The target was a secretion system C-terminal sorting domain-containing protein from Croceivirga radicis, or possibly one domain of it, and the binder was a helical miniprotein of 72 residues.

Target sequence: MKHIYLCLFMVCISLSANAFHNTTPKSETSKIKLYPNPAYGNEIYITTSATGNKIVTVYDIFGGVQLKKQLTTNTLDISRLSAGTYILEVIQNNTTMTHKLVVK

Starting binder: DIIEEILDELGFSPEQRAKFNPRIAELIIEKAKKKGYSEKETREMAKEYIEAYAKGDEEVFEKYVDFLSEDQ

The target's site combined strand residues, including Tyr59, Thr85, Ile87, Glu89, Thr96 and Thr98 to Lys100, with loop residues such as Ile61, Phe62 and Gly63. The binder faced it mainly with helices 3 and 5. All structures and binding effects here were computed, not measured. Each round altered the current lead, the best design up to that point.

In round 1, the Tyr49Asn/Ser69Thr variant, modelled with the target, was seemingly a much weaker binder than the starting design. Ser69, in helix 5, had hydrogen-bonded to the target's His99 and Lys100 backbone. Threonine kept a hydroxyl but made neither bond, perhaps because its extra methyl group altered the fit. In helix 4, Asn49 lost tyrosine's faint contact with target Ile61.

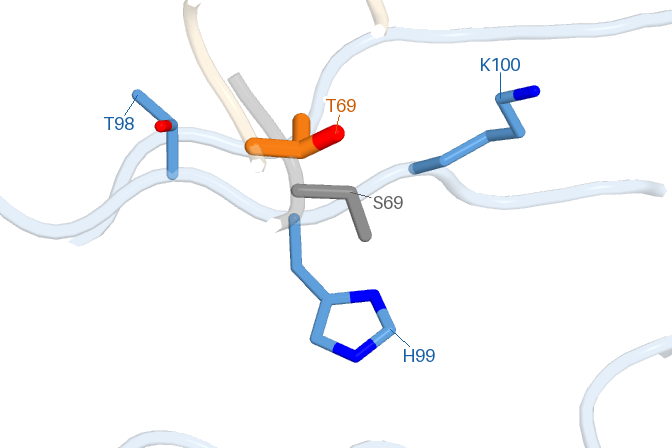
Ser69Thr beside target Thr98, His99 and Lys100, with the old side chain gray, the new one orange and target residues blue. Only one of the repeated predictions is pictured each time, with dashes for its possible hydrogen bonds; the description keeps to bonds found in a majority of the models.

Round 2 brought Arg23Met/Glu30Gln, both in helix 3, and predicted affinity fell sharply below the current lead's. Methionine still lay against target Tyr59 but, being uncharged, could not reproduce arginine's salt bridge to target Glu89. That loss may have outweighed Gln30's closer contact with target Thr96.

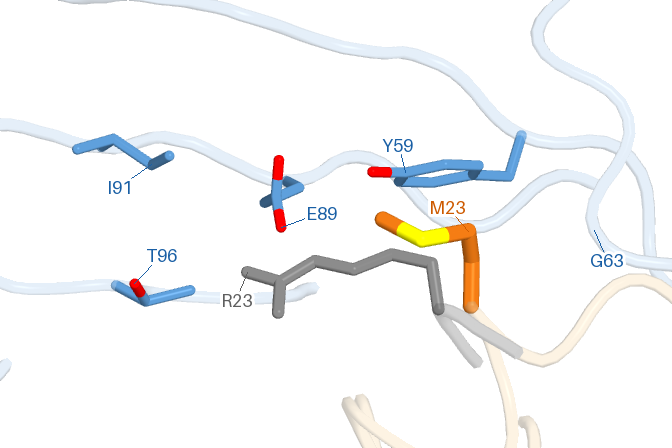
Arg23Met with target Tyr59, Gly63, Glu89, Ile91 and Thr96.

In round 3, the predicted affinity of Glu62Gln/Leu68Phe came out behind the current lead's. Neutral Gln62 gave up a salt bridge to target Lys100. Phe68 still touched target Ile87, but leucine's backbone hydrogen bond to target Thr98 disappeared, as did the bonds of neighbouring Ser69. The larger ring may have displaced this end of helix 5.

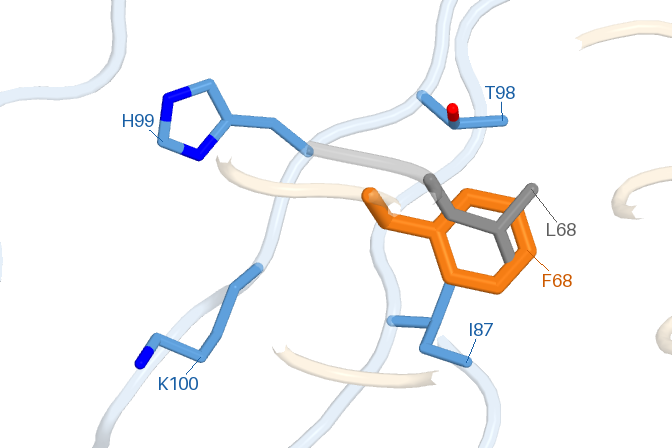
Leu68Phe with target Ile87, Thr98, His99 and Lys100.

The Glu30Met/Lys34Ala variant of round 4 was modelled as a stronger binder and became the current lead. Both original helix 3 residues had only grazed target Thr96. Met30 now rested against it, plausibly because a flexible nonpolar chain suits threonine's methyl group, while Ala34 brushed target Lys26 and Ser27. The two contributions could not be separated.

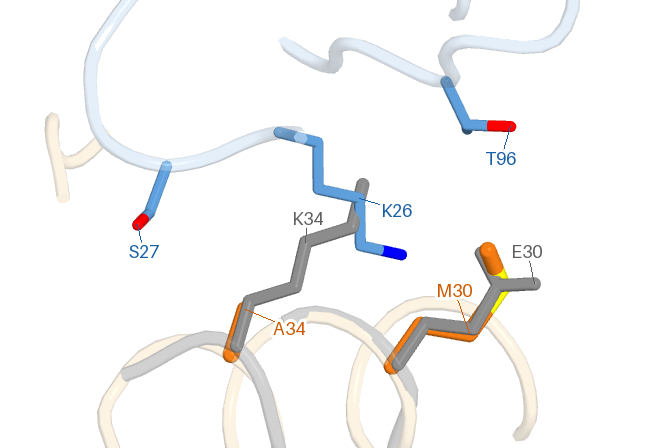
Glu30Met/Lys34Ala with target Lys26, Ser27 and Thr96.

Round 5 tested Leu27Arg/Ala34Lys/Gln72Asn, and predicted affinity diminished greatly. The variant could not be placed on the target with confidence, so its contacts were unknown. In the current lead, Leu27 of helix 3 lay against target Glu89 and Thr98, and the terminal Gln72 against target Ser27. A long, charged arginine may have fitted leucine's space poorly.

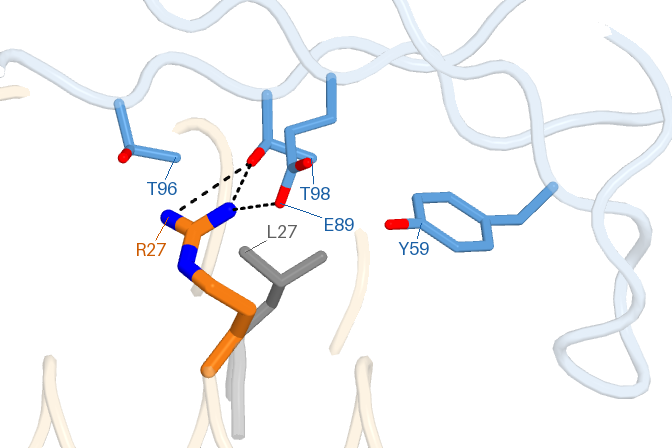
Leu27Arg with target Tyr59, Glu89, Thr96 and Thr98.

In round 6, Met30Glu/Lys31Tyr/Tyr49Trp came out far behind in predicted affinity. Tyr31 formed hydrogen bonds to target Thr98, which lysine had scarcely reached. However, Glu30 lost the contact with target Thr96, Trp49 traded a bond to the target's Ile61 backbone for contact with its Phe62, and binder Leu68 left target Ile87. The new bonds apparently did not compensate.

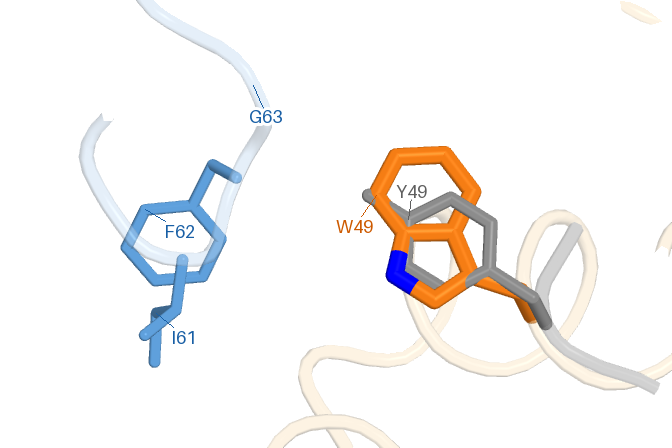
Tyr49Trp with target Ile61, Phe62 and Gly63.

The Met30Phe variant of round 7 was seemingly a weaker binder in the model. Phenylalanine still touched target Thr96, and binder Lys31 gained a hydrogen bond to target Thr98, so the contacts did not explain the decline. A rigid ring may adapt to this spot less well than a flexible chain.

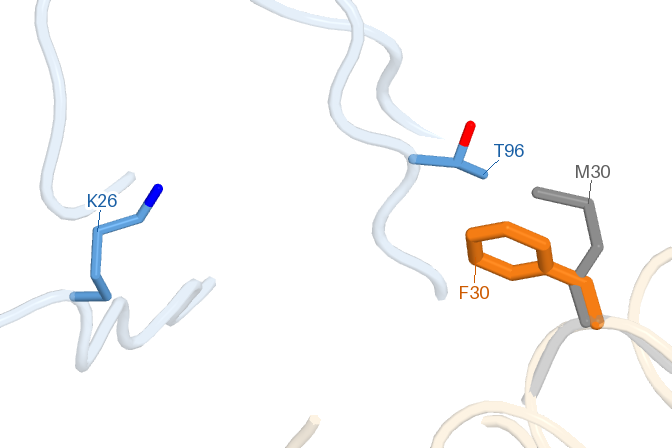
Met30Phe with target Lys26 and Thr96.

With Ile24Val/Ala52Gly/Tyr53Trp in round 8, predicted affinity improved, and all three substitutions were carried forward. In helix 4, Tyr53 had only skimmed target Phe62, whereas Trp53 lay against it and hydrogen-bonded to its backbone. An indole offers both a broad face and a donor, making this a plausible but unisolated source of the gain. The smaller Val24, in helix 3, kept target Tyr59 and Ile87 but lost Gly63. Position 52 made no lasting contact in either form.

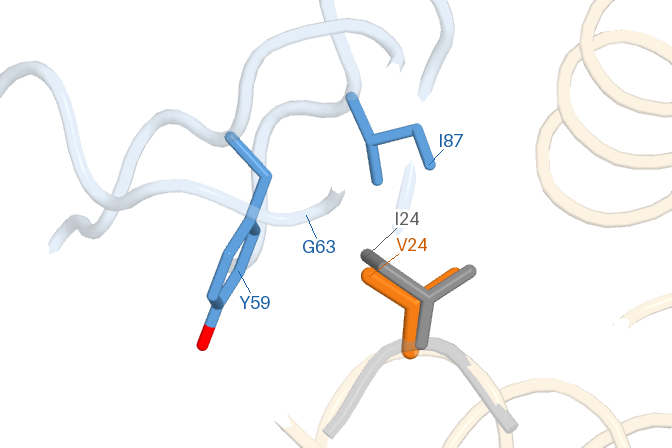
Ile24Val with target Tyr59, Gly63 and Ile87.

In round 9, the predicted affinity of Arg23Met/Phe61Tyr/Asp66Pro came out far behind, and no reliable binding position emerged. The substitutions removed the charges that had paired Arg23 with target Glu89 and Asp66 with target Lys100. They also added a hydroxyl to a ring that had lain against target Asp60, Ile61 and Ile87. Proline, which lacks a backbone hydrogen bond donor, may have distorted helix 5 as well.

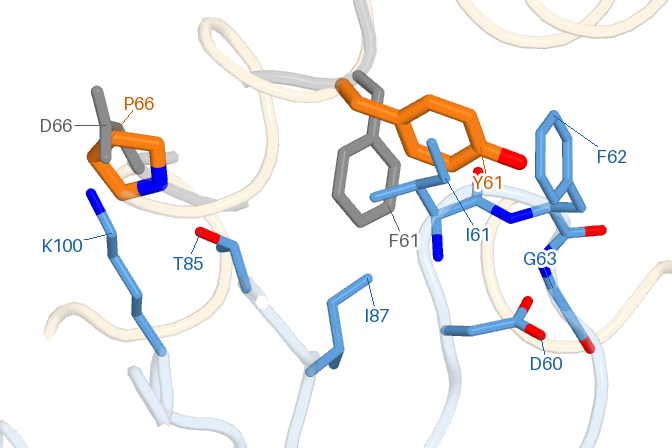
Phe61Tyr/Asp66Pro, laid onto the earlier design's pose, with target Asp60 to Gly63, Thr85, Ile87 and Lys100.

The Leu68Val/Asp71Tyr variant of round 10 was modelled as a much weaker binder. The shorter Val68 kept target Ile87 and the backbone bond to target Thr98, but lost its close fit against that threonine. Binder Ser69 also lost its bond to target His99. In the tail, Tyr71 found no stable partner, whereas aspartate had brushed target Lys31.

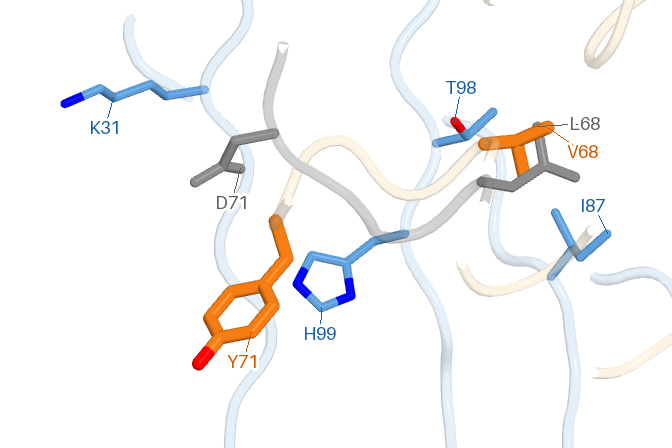
Leu68Val/Asp71Tyr with target Lys31, Ile87, Thr98 and His99.

Round 11 introduced Leu27Val/Glu58Tyr, and predicted affinity diminished. Leucine had sat firmly against target Glu89 and Thr98, but valine, one carbon shorter, hardly reached them. Binder Met30 also lost target Thr96, suggesting that helix 3 had loosened. Tyr58, in helix 5, touched target Ile61 as glutamate had.

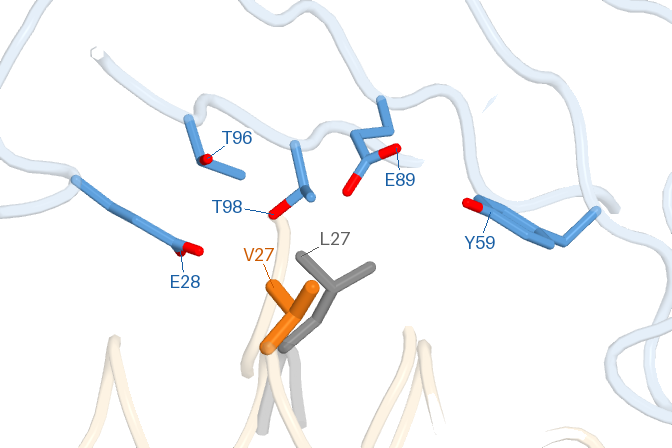
Leu27Val with target Glu28, Tyr59, Glu89, Thr96 and Thr98.

In round 12, Val65Ile/Leu68Met came out well behind in predicted affinity. The larger Ile65 added target Ile61 and Thr85 to valine's partners, Ile87 and Lys100. Yet Met68 and binder Phe61 both lost target Ile87, suggesting that helix 5 covered this hydrophobic residue less well.

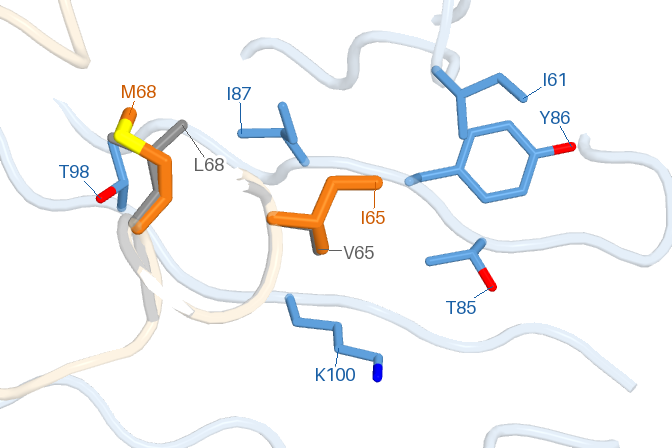
Val65Ile/Leu68Met, with the old binder laid onto the new pose, beside target Ile61, Thr85 to Ile87, Thr98 and Lys100.

The Glu62Arg variant of round 13 was modelled as essentially no different from the current lead, which was kept. Reversing the charge broke the salt bridge to target Lys100, and arginine found no other partner. The bridge thus seemed dispensable, perhaps because binder Asp66 paired with the same lysine. This made Leu68Phe the likelier cause of the decline in round 3.

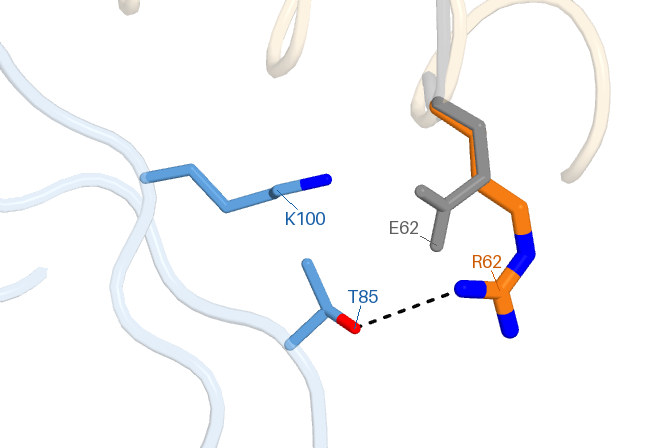
Glu62Arg with target Thr85 and Lys100.

With Trp53Met/Glu62Thr/Ser69Ile in round 14, predicted affinity dropped steeply. Met53 touched target Ile61 and Phe62 but could not donate tryptophan's hydrogen bond. Ile69, lacking a hydroxyl, lost serine's bonds to target His99 and Lys100, and Thr62 lost the salt bridge. Nonpolar contact seemed a poor replacement for the hydrogen bonds.

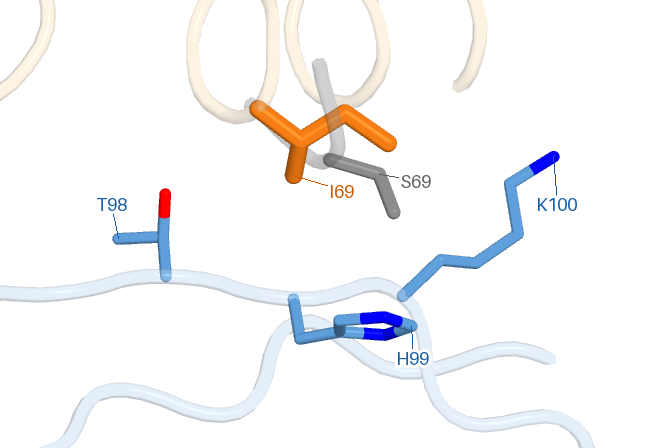
Ser69Ile with target Thr98, His99 and Lys100.

In round 15, the predicted affinity of Phe61Pro came out even, and the substitution was not adopted. Proline, in helix 5, kept target Ile61 and exchanged the target's Asp60 and Ile87 for its Phe62. Binder Glu58 and Val65 gained contacts with the same loop, so an aromatic ring appeared unnecessary here.

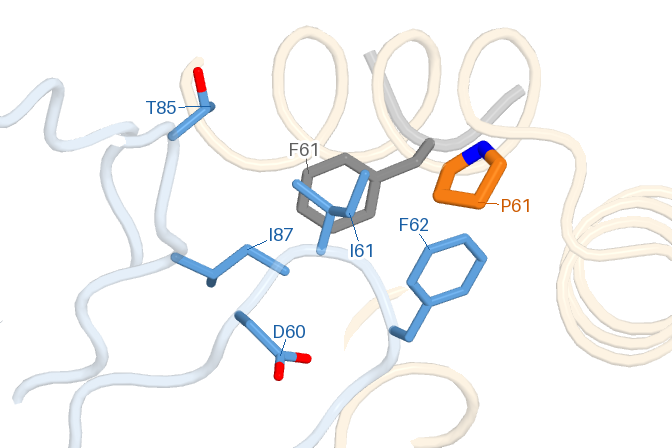
Phe61Pro with target Asp60, Ile61, Phe62, Thr85 and Ile87.

The Phe61Leu variant of round 16 was predicted to bind more strongly and became the current lead. Leucine likewise settled against target Ile61 and Phe62, with binder Glu58 and Val65 joining in, although Glu62 lost its salt bridge. These contacts closely resembled proline's and did not explain the difference. Leucine may have filled the space better while also favoring a helix.

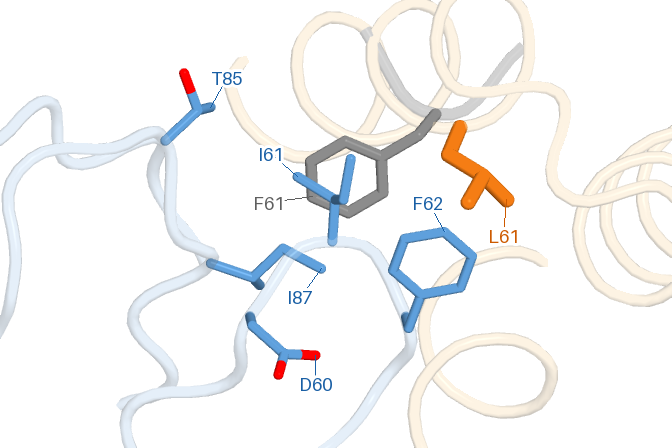
Phe61Leu with target Asp60, Ile61, Phe62, Thr85 and Ile87.

Round 17 combined Leu61Val/Asp66Leu/Leu68Met, and predicted affinity diminished greatly. Val61 kept leucine's partners, but Leu66 could only lean on target Lys100, with no charge to pair with it. Met68 again lost target Ile87. Either loss could have contributed.

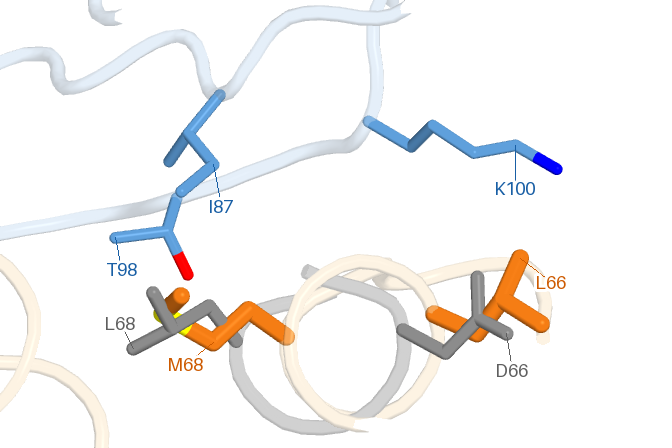
Asp66Leu/Leu68Met with target Ile87, Thr98 and Lys100.

In round 18, Met30Lys came out even in predicted affinity, and methionine was retained. Lysine kept the contact with target Thr96 and added a hydrogen bond to it. Since lysine matched methionine where phenylalanine had not, length and flexibility seemed to matter more than hydrophobicity alone.

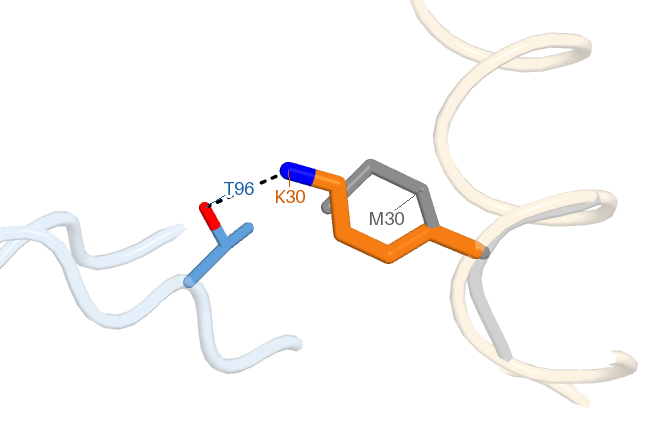
Met30Lys with target Thr96.

The best design was therefore that of round 16, carrying Ile24Val/Glu30Met/Lys34Ala/Ala52Gly/Tyr53Trp/Phe61Leu. It was predicted to bind far more strongly than the starting design, through a confidently modelled interface.

Final binder: DIIEEILDELGFSPEQRAKFNPRVAELIIMKAKAKGYSEKETREMAKEYIEGWAKGDEEVLEKYVDFLSEDQ

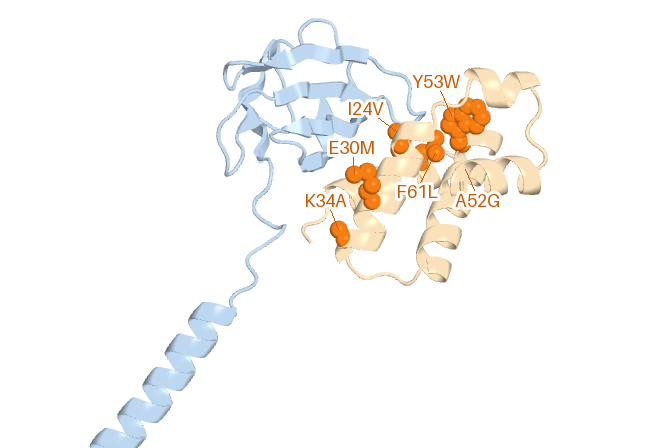
The final complex, with the target pale blue, the binder pale orange and the side chains that differ from the start as orange spheres.

Overall, the predictions favored aliphatic side chains of matched size over the target's strands: binder Val24, Val65 and Leu68 around target Ile87, and binder Leu27 against target Thr98. At the target's Ile61–Phe62 loop, they favored leucine at binder position 61 and a design with tryptophan, an aromatic hydrogen bond donor, at 53. Target Thr96 was best served by a long, flexible methionine or lysine at binder position 30.

The favored polar contacts joined binder Arg23 to target Glu89, binder Asp66 to target Lys100, and the small hydroxyl side chain of binder Ser69 to target His99 and the Lys100 backbone. Binder position 62, by contrast, tolerated a charge reversal. The predictions argued against phenylalanine at binder position 30, removing the charge at 23 or 66, enlarging Ser69, and replacing Leu27 or Leu68, although all but the first rested on substitutions tested only in combination.